Interviewer: The target is a Single Cache domain-containing protein from Paenibacillus beijingensis: MSTNVMAADVKEKESNATIVSVATAMNVAETFIKSSNYNQKWSQTQLVFFENLYDIDESLLGYYFIVRDNGESIGHIIVSATEDRGPVLQYGDGASNSKKTGLKAYYVGGIIHEKNAADVIQKAKTKNIDLKPMASNSEISRSEWESSKSDIVALSSPISKE

The starting design is a nanobody, numbered sequentially along its chain: QVQLVESGGGVVQPGRSLRLSCAASGSTSIIHTMGWYRQAPGKQRELVASISIGTRRTNYADSVKGRFTISRDNSKNTMYLQMNSLKPEDTAVYYCYAYVIDDSDVLPVKNYDYWGQGTQVTVSS

Modelled complex:
């Protein structure tokens, strides 16, 4: 499996950054597929939300979407949950095919399922890796978010209940 | 809660056309994707066509490309499937489908599949 990783901004994470809803994030992923004509094999696919991704400070970092071709999971797209990063943090062939009950998904360059961030950090330390929360770059990210949003038809207002 | 009501099914000869309709009601503002699945006797339910509400990106099964067209009327919350050049292998129960993401304050984010009751399409000479 090959994972194409878009360069992530490495500046220190900004608190109180604008929160992105999963619905908006999914539309950004849709725009990414549509506008890039990426890997033609994804043009005839359905996106499905799979799980939240957390940073080691326990903050919500992003959303994992599976790219499915007629029921087969053929790829993934990760979209940031905040506008100080992204929009698309990672995408590529192959997709996670299982959740782990009682565990959270931590995005640390890859995805690790653990009960809490402390366990993730401890595992990294056994491999001599000193994990830090993902950095942000609001200036670059804001421009990319505005571009990605300009192609989205707003999700409709609540349809009046009759 | 989302309710989906299909109409437009029937019995037709090969080569003819049908148009299916699906009216969505309830909390339809959280619908992300709408589409059609079908299930023939003894087979698994399969995607026919879908449309992303936010970007209007469409997805078609290979077996229906060029013959079927999915569309949506935002003003009426109604989705259509125009089925042209129908073949006996298109015979199935057709289900309207909606994929919903509920991102209220409850974590984890919930997603749901909603289904209509189905409408029979039969193509036979």
């Amino acid at each position: 499996m090959s994972t194409n990783v878009m360069a992530a901004d490495v500046k220190e994470k900004e608190s109180n950054a604008t929160i992105v809803s999963v619905a908006t994030a999914m539309n950004v992923a849709e725009t990414f597929i549509k506008s890039s004509n990426y890997n033609q094999k994804w043009s005839q696919t359905q996106l499905v939300f799979f799980e939240n991704l957390y940073d080691i400070d326990e903050s919500l970092l992003g959303y994992y979407f599976i790219v499915r071709d007629n029921g087969e999971s053929i790829g993934h797209i990760i979209v940031s949950a905040t506008e100080d990063r992204g929009p698309v943090l990672q995408y590529g062939d192959g997709a996670s095919n299982s959740k782990k009950t009682g565990l959270k998904a931590y995005y640390v360059g890859g995805i690790i399922h653990e009960k809490n961030a402390a366990d993730v950090i401890q595992k990294a330390k056994t491999k001599n890796i000193d994990l830090k929360p993902m950095a942000s770059n609001s200036e670059i990210s804001r421009s990319e978010w505005e571009s990605s949003k300009s192609d989205i038809v707003a999700l409709s207002s609540p349809i009046s209940k009759e | 809660q989302v309710q989906l009501v299909e109409s437009g099914g029937g019995v037709v000869q090969p080569g003819r056309s049908l148009r299916l309709s699906c009216a969505a009601s309830g909390s339809t503002s959280i619908i992300h994707t709408m589409g059609w699945y079908r299930q023939a006797p003894g087979k698994q339910r399969e995607l026919v066509a879908s449309i992303s509400i936010g970007t209007r990106r469409t997805n078609y099964a290979d077996s229906v490309k060029g013959r079927f067209t999915i569309s949506r009327d935002n003003s009426k919350n109604t989705m259509y499937l125009q089925m042209n050049s129908l073949k006996p292998e298109d015979t199935a129960v057709y289900y309207c489908y909606a994929y919903v993401i509920d991102d209220s304050d409850v974590l984890p984010v919930k997603n749901y599949d909603y289904w209509g009751q189905g409408t029979q399409v039969t193509v036979s000479s």

How does it sit?

Designer: Mostly through CDR2 and CDR3. In CDR2, R57 forms a salt bridge with the target's E30, and N59 rests on the target's Q44 and T45. CDR3, with H32 from CDR1, covers a largely hydrophobic patch formed by the target's helical V22 and M26 and strand residues V48 and F49. All structures and binding outcomes here are computed, and none has been measured.

Interviewer: Take this as the template, our best design so far. T55 in CDR2 touches the target's E30 and hydrogen-bonds through its backbone to K34. Y99 in CDR3 lies against the target's M26 and V48 and hydrogen-bonds to the F49 backbone. Does T55W+Y99L improve binding?

Designer: No, predicted binding is far worse, with no reliable placement on the target. Tryptophan may crowd the helix, and leucine cannot make tyrosine's hydrogen bond, but either mutation could be responsible.

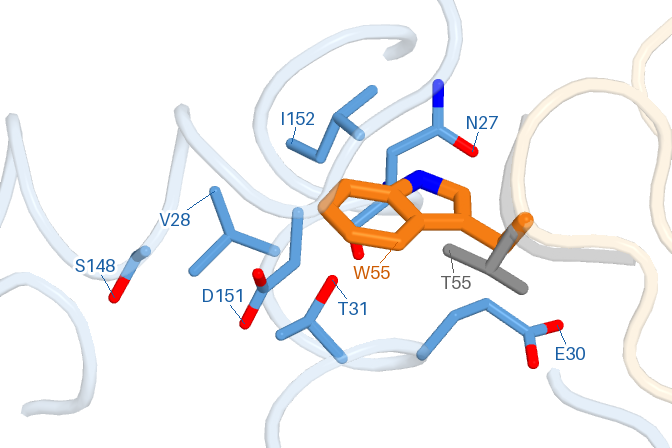
T55W overlaid on the template's pose near target N27, E30 and T31, with the old side chain gray, the new one orange and target residues blue. The close-ups each come from a single predicted structure, whose polar contacts are dashed; some don't hold up in repeat predictions, and the text doesn't count them.

Interviewer: N59 rests on the target's Q44 and T45. What is your best estimate: does N59S strengthen, weaken or preserve binding?

Designer: Preserves it, by this estimate. The pose shifts, and serine touches both residues and hydrogen-bonds to their backbones. One small polar side chain seems to substitute for another, with no net gain. The template stays.

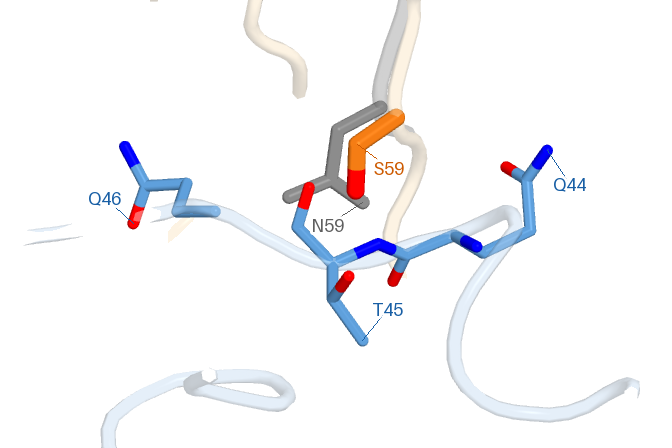
N59S beside target Q44, T45 and Q46.

Interviewer: In CDR3, Y97 hydrogen-bonds to the target's Q46, and N111 to the target's F49 backbone. Does Y97R+N111I make this a weaker binder?

Designer: Yes, far weaker in the prediction, and no dependable pose emerges. Isoleucine cannot make that side-chain hydrogen bond, and arginine replaces a ring with a flexible charge. This design cannot separate the two effects.

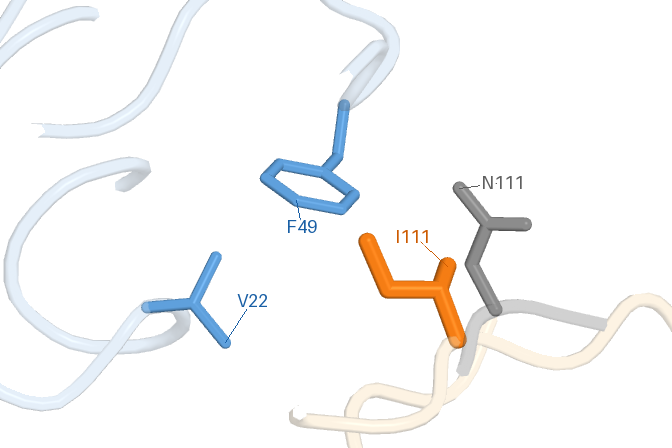
N111I overlaid on the template's pose near target V22 and F49.

Interviewer: R56 in CDR2 only grazes the target's V153, and N59 still rests on the target's Q44 and T45. Does R56L+N59S improve binding?

Designer: Yes, predicted binding improves, and this becomes the template. L56 has no consistent contact, but the pose shifts. S59 hydrogen-bonds to the target's Q44 backbone and to Q46. That glutamine loses its bond to the binder's Y97 but gains one to the binder's S50, plus contact with framework L47. Since N59S alone is neutral, R56L probably matters, perhaps by letting the loop resettle, though it may need the serine.

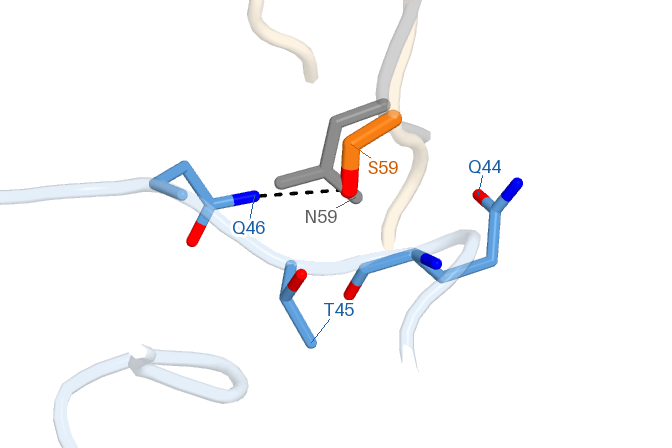
N59S, in the R56L+N59S design, beside target Q44, T45 and Q46.

Interviewer: I53 in CDR2 has no lasting contact with the target. Would you estimate that I53T strengthens, weakens or preserves binding?

Designer: Preserves it, by this estimate. The pose moves, and threonine just brushes the target's S156. The position seems too peripheral for the added polarity to matter. We keep the template.

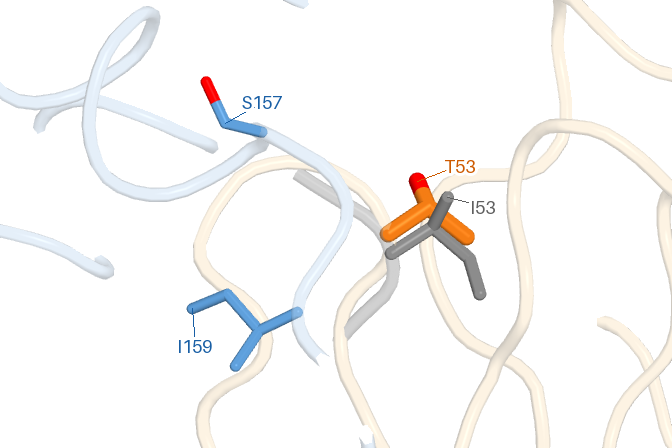
I53T near target S157 and I159.

Interviewer: P108 in CDR3 also lacks a stable contact. Does P108E weaken binding?

Designer: No, it is predicted to strengthen it, so P108E joins the template. Glutamate makes no regular contact either. Elsewhere, the binder's D103 and R57 gain hydrogen bonds to the backbones of the target's V22 and W42, respectively, and T55 meets the target's N27. Removing a rigid proline may let CDR3 settle better, but that is an inference.

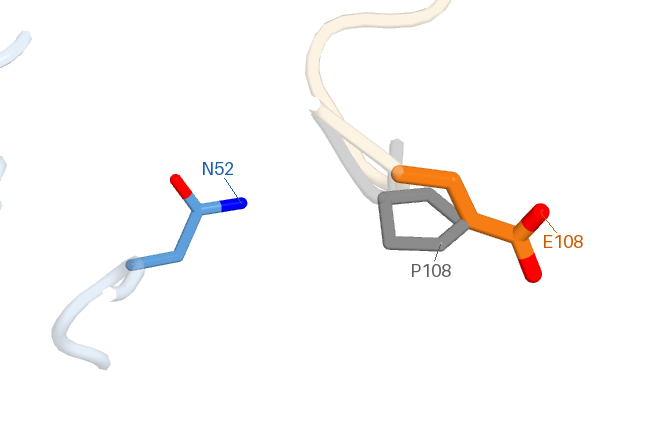
P108E near target N52.

Interviewer: Y99 still touches the target's M26 and V48 and bonds to the F49 backbone. Does Y99W improve binding?

Designer: No, computed binding is far worse, and the complex has no trustworthy pose. Tryptophan is aromatic too, but it is bulkier and lacks the hydroxyl. The site probably needs tyrosine's particular shape and hydrogen-bond geometry.

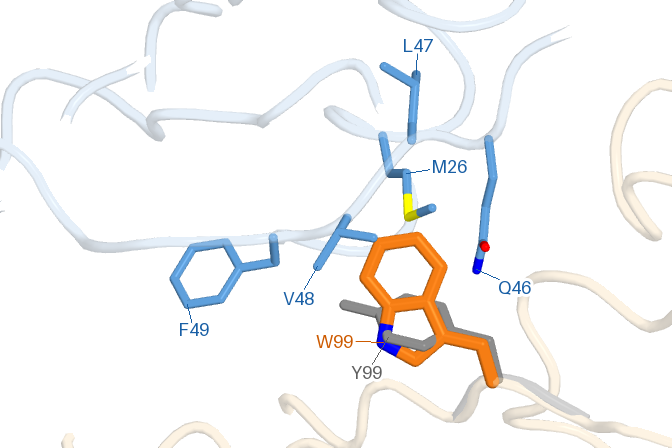
Y99W overlaid on the template's pose near target M26, V48 and F49.

Interviewer: R57 pairs with the target's E30, lies along I33 and K34, and hydrogen-bonds to the backbones of W42, S43 and T45. By your estimate, does R57Y strengthen, weaken or preserve binding?

Designer: It is predicted to preserve it. In a shifted pose, tyrosine lies against the target's E30, T31, K34 and L155. The binder's S52 and T55 now hydrogen-bond to that glutamate, while G54 loses a backbone bond to the target's V153. The new packing and bonds may offset the lost arginine network. The template keeps R57.

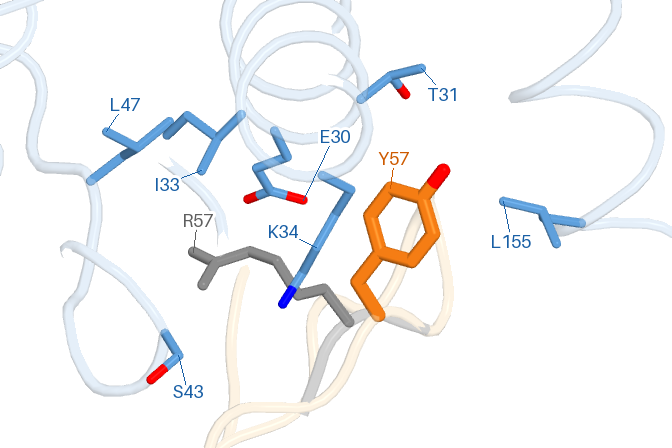
R57Y among target E30, T31, K34 and L155.

Interviewer: G54 in CDR2 makes that backbone-to-backbone bond with the target's V153. Does G54K make a weaker binder?

Designer: No, a stronger one in the prediction, and it becomes the template. Lysine lies against the target's N27. The V153 bond goes, along with the binder's I53 and L56 contacts to the target's L155 and V153, and an S59 bond to the target's T45 backbone. A long side chain reaching the helix may be worth more, though the contacts do not fully explain the gain.

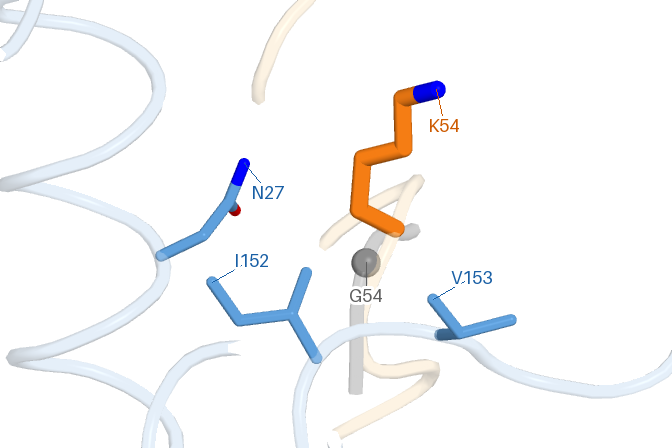
G54K near target N27, I152 and V153.

Interviewer: I101 in CDR3 sits on the target's V22 and M26, and N111 bonds to the target's F49 backbone. Does I101N+N111Y improve binding?

Designer: No, it is predicted to be far worse, with no convincing pose. Asparagine puts a polar group on a hydrophobic patch, and tyrosine may be too large at 111. Neither can be singled out.

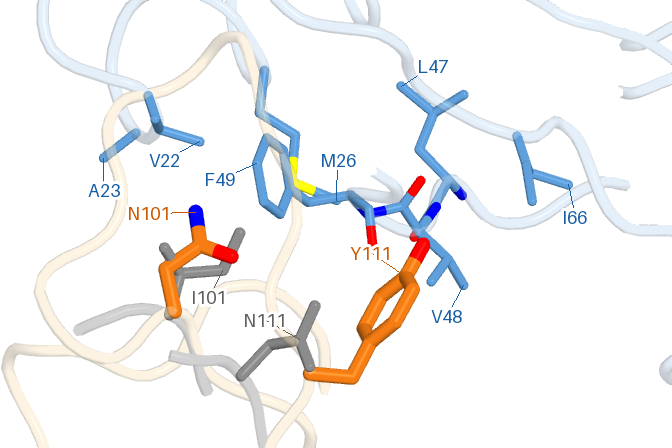
I101N+N111Y overlaid on the template's pose near target V22, M26 and F49.

Interviewer: Back to Y99, against the target's M26, V48 and F49. What do you estimate for Y99L alone: stronger, weaker or preserved binding?

Designer: Much weaker, by this estimate. Leucine only skims the target's M26 and L47, the F49 backbone bond disappears, and the binder's S50 loses its bond to the target's Q46. Hydrophobicity alone seems insufficient. This mutation could account for the T55W+Y99L result, leaving T55W's own effect unknown.

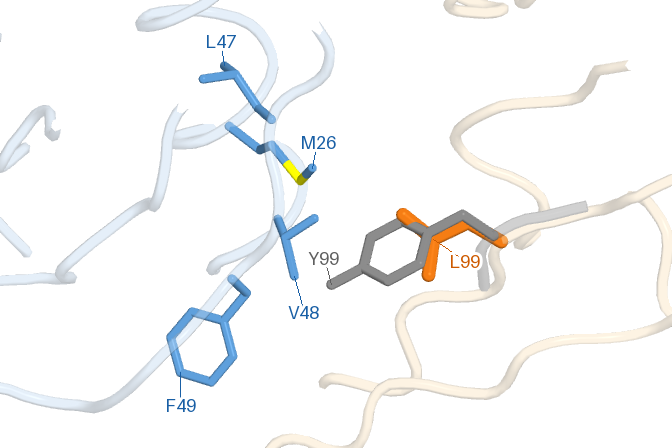
Y99L beside target M26, L47, V48 and F49.

Interviewer: V109 in CDR3 nestles against the target's V22 and F49. Does V109L weaken binding?

Designer: Yes, greatly, according to the prediction. Leucine keeps both contacts and adds the target's Y63. However, the binder's D103 loses its bonds to the target's V22 and A23 backbones, and V106 loses its backbone bond to the target's N52. The longer side chain probably displaces the neighbouring loop, costing more than it adds.

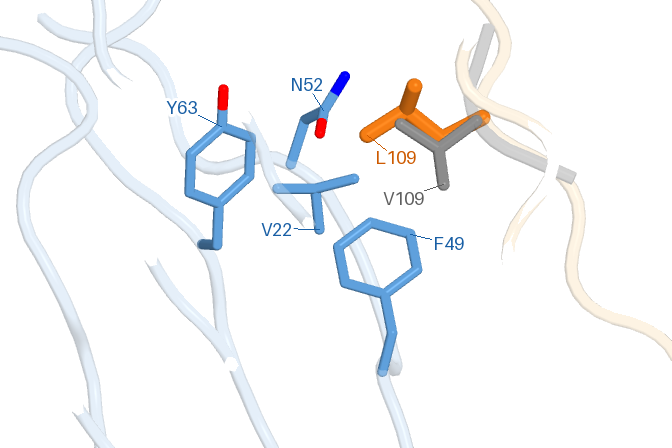
V109L among target V22, F49, N52 and Y63.

Interviewer: H32 in CDR1 leans on the target's M26 and E30. Does H32G improve binding?

Designer: No, modelled binding is far worse. Glycine hardly reaches the target's M26, and the pose shifts. The binder's L47 loses hold of the target's Q46 and N70, and S50 loses its bond to that glutamine. The ring likely both fills space against the helix and steadies the binder's orientation.

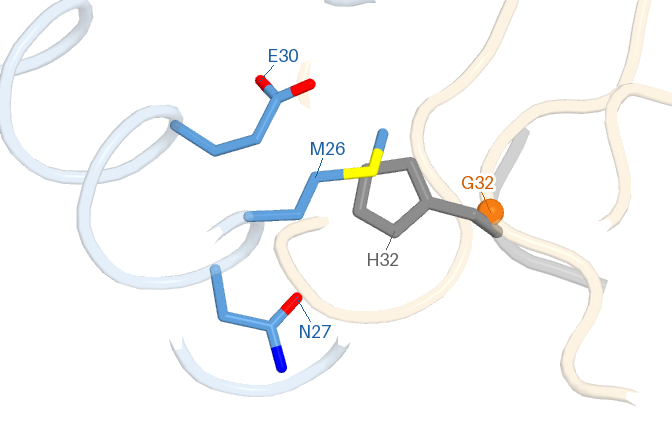
H32G beside target M26, N27 and E30.

Interviewer: S59 touches the target's Q44 and bonds to Q46, while N111 bonds to the target's F49 backbone. Would you expect S59G+N111I to strengthen, weaken or preserve binding?

Designer: Preserve it, by this estimate, so the template stands. Glycine scarcely touches either glutamine, while isoleucine packs against the target's F49. The binder's S52 and L107 also pick up the target's E30 and L60, respectively, so gains may balance losses. Tolerance of N111I here casts suspicion on Y97R in the earlier pair, although the template differs.

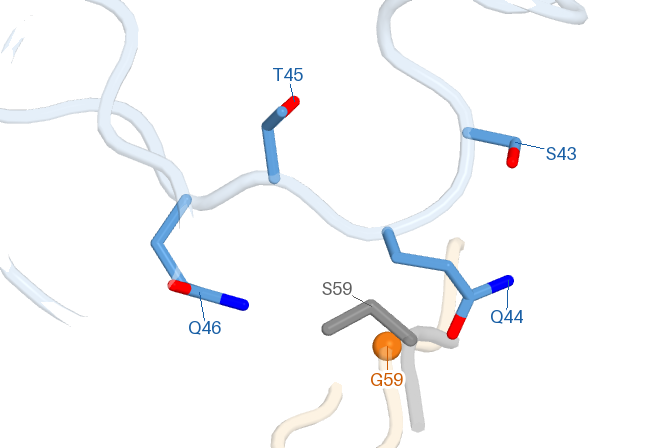
S59G beside target S43, Q44, T45 and Q46.

Interviewer: In CDR2, L56 now rests on the target's A154, and T58 lightly touches the target's S43 and Q44. Does L56M+T58N make a weaker binder?

Designer: Yes, weaker in the prediction. Methionine leaves that alanine and only brushes the target's L155, while asparagine keeps threonine's faint contacts. Lost packing at 56 is plausible, but so is a change in loop shape from 58.

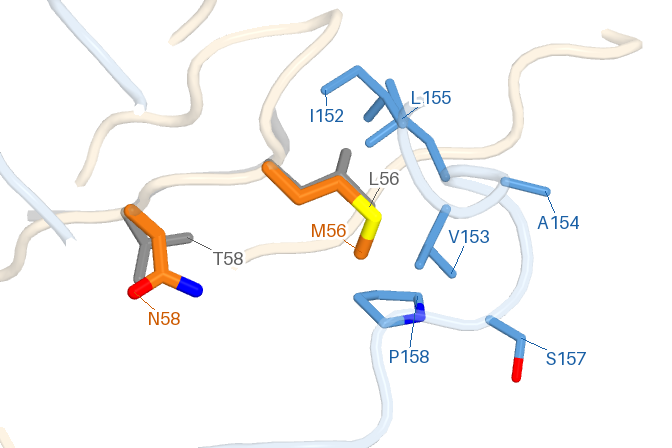
L56M+T58N near target V153, A154 and L155.

Interviewer: N111 still has its bond to the target's F49 backbone. Does N111V alone improve binding?

Designer: No, it is predicted to be roughly neutral, and is not kept. Valine packs against the target's F49, and R57 loses its bond to the target's W42 backbone. As with isoleucine, hydrophobic contact seems to compensate for asparagine's hydrogen bond.

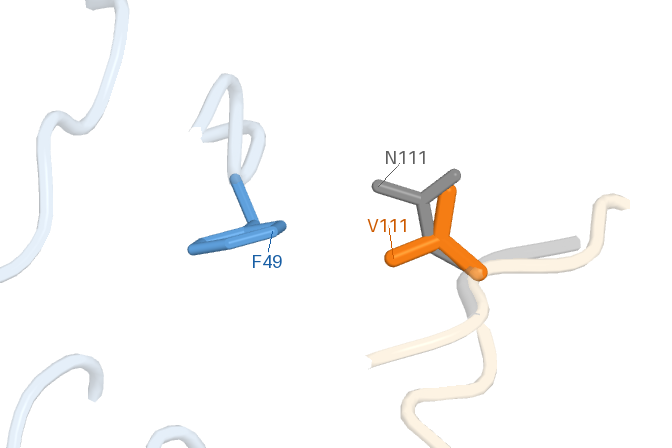
N111V beside target F49.

Interviewer: Which design is best overall?

Designer: The one carrying G54K+R56L+N59S+P108E, which has a confidently modelled interface and is predicted to bind far better than the start: QVQLVESGGGVVQPGRSLRLSCAASGSTSIIHTMGWYRQAPGKQRELVASISIKTLRTSYADSVKGRFTISRDNSKNTMYLQMNSLKPEDTAVYYCYAYVIDDSDVLEVKNYDYWGQGTQVTVSS

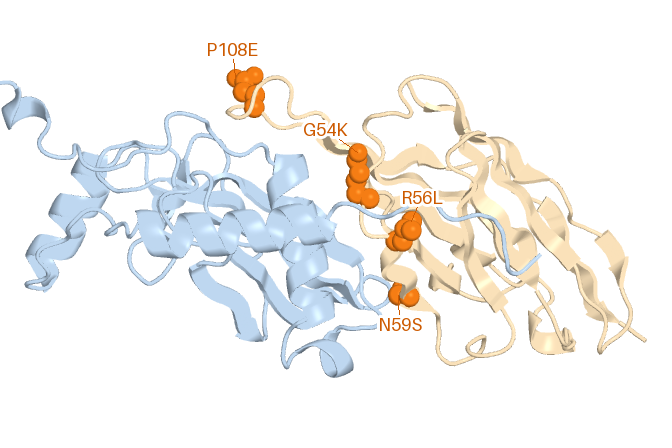
The final complex, with the target pale blue, the binder pale orange and side chains that differ from the start as orange spheres.

Interviewer: What does this target want from a binder?

Designer: The predictions favor a close fit over the target's V22, M26, V48 and F49. On the binder, that means tyrosine at 99 for packing and a backbone hydrogen bond, compact valine at 109, and histidine at 32 against the helix. Hydrophobic I101 looks worth keeping, as does Y97, though each is changed only in a pair. Position 111 accepts asparagine or a branched hydrophobic residue.

CDR2 is more adaptable. The target's E30 region accommodates arginine or tyrosine at binder position 57, and its Q44 and Q46 suit a small residue at 59. The predicted gains come at the edges, with lysine at 54, leucine at 56 alongside serine at 59, and glutamate replacing proline at 108. The predictions argue against leucine or tryptophan at 99, stripping the side chain from 32, and enlarging 109, even when that adds a contact.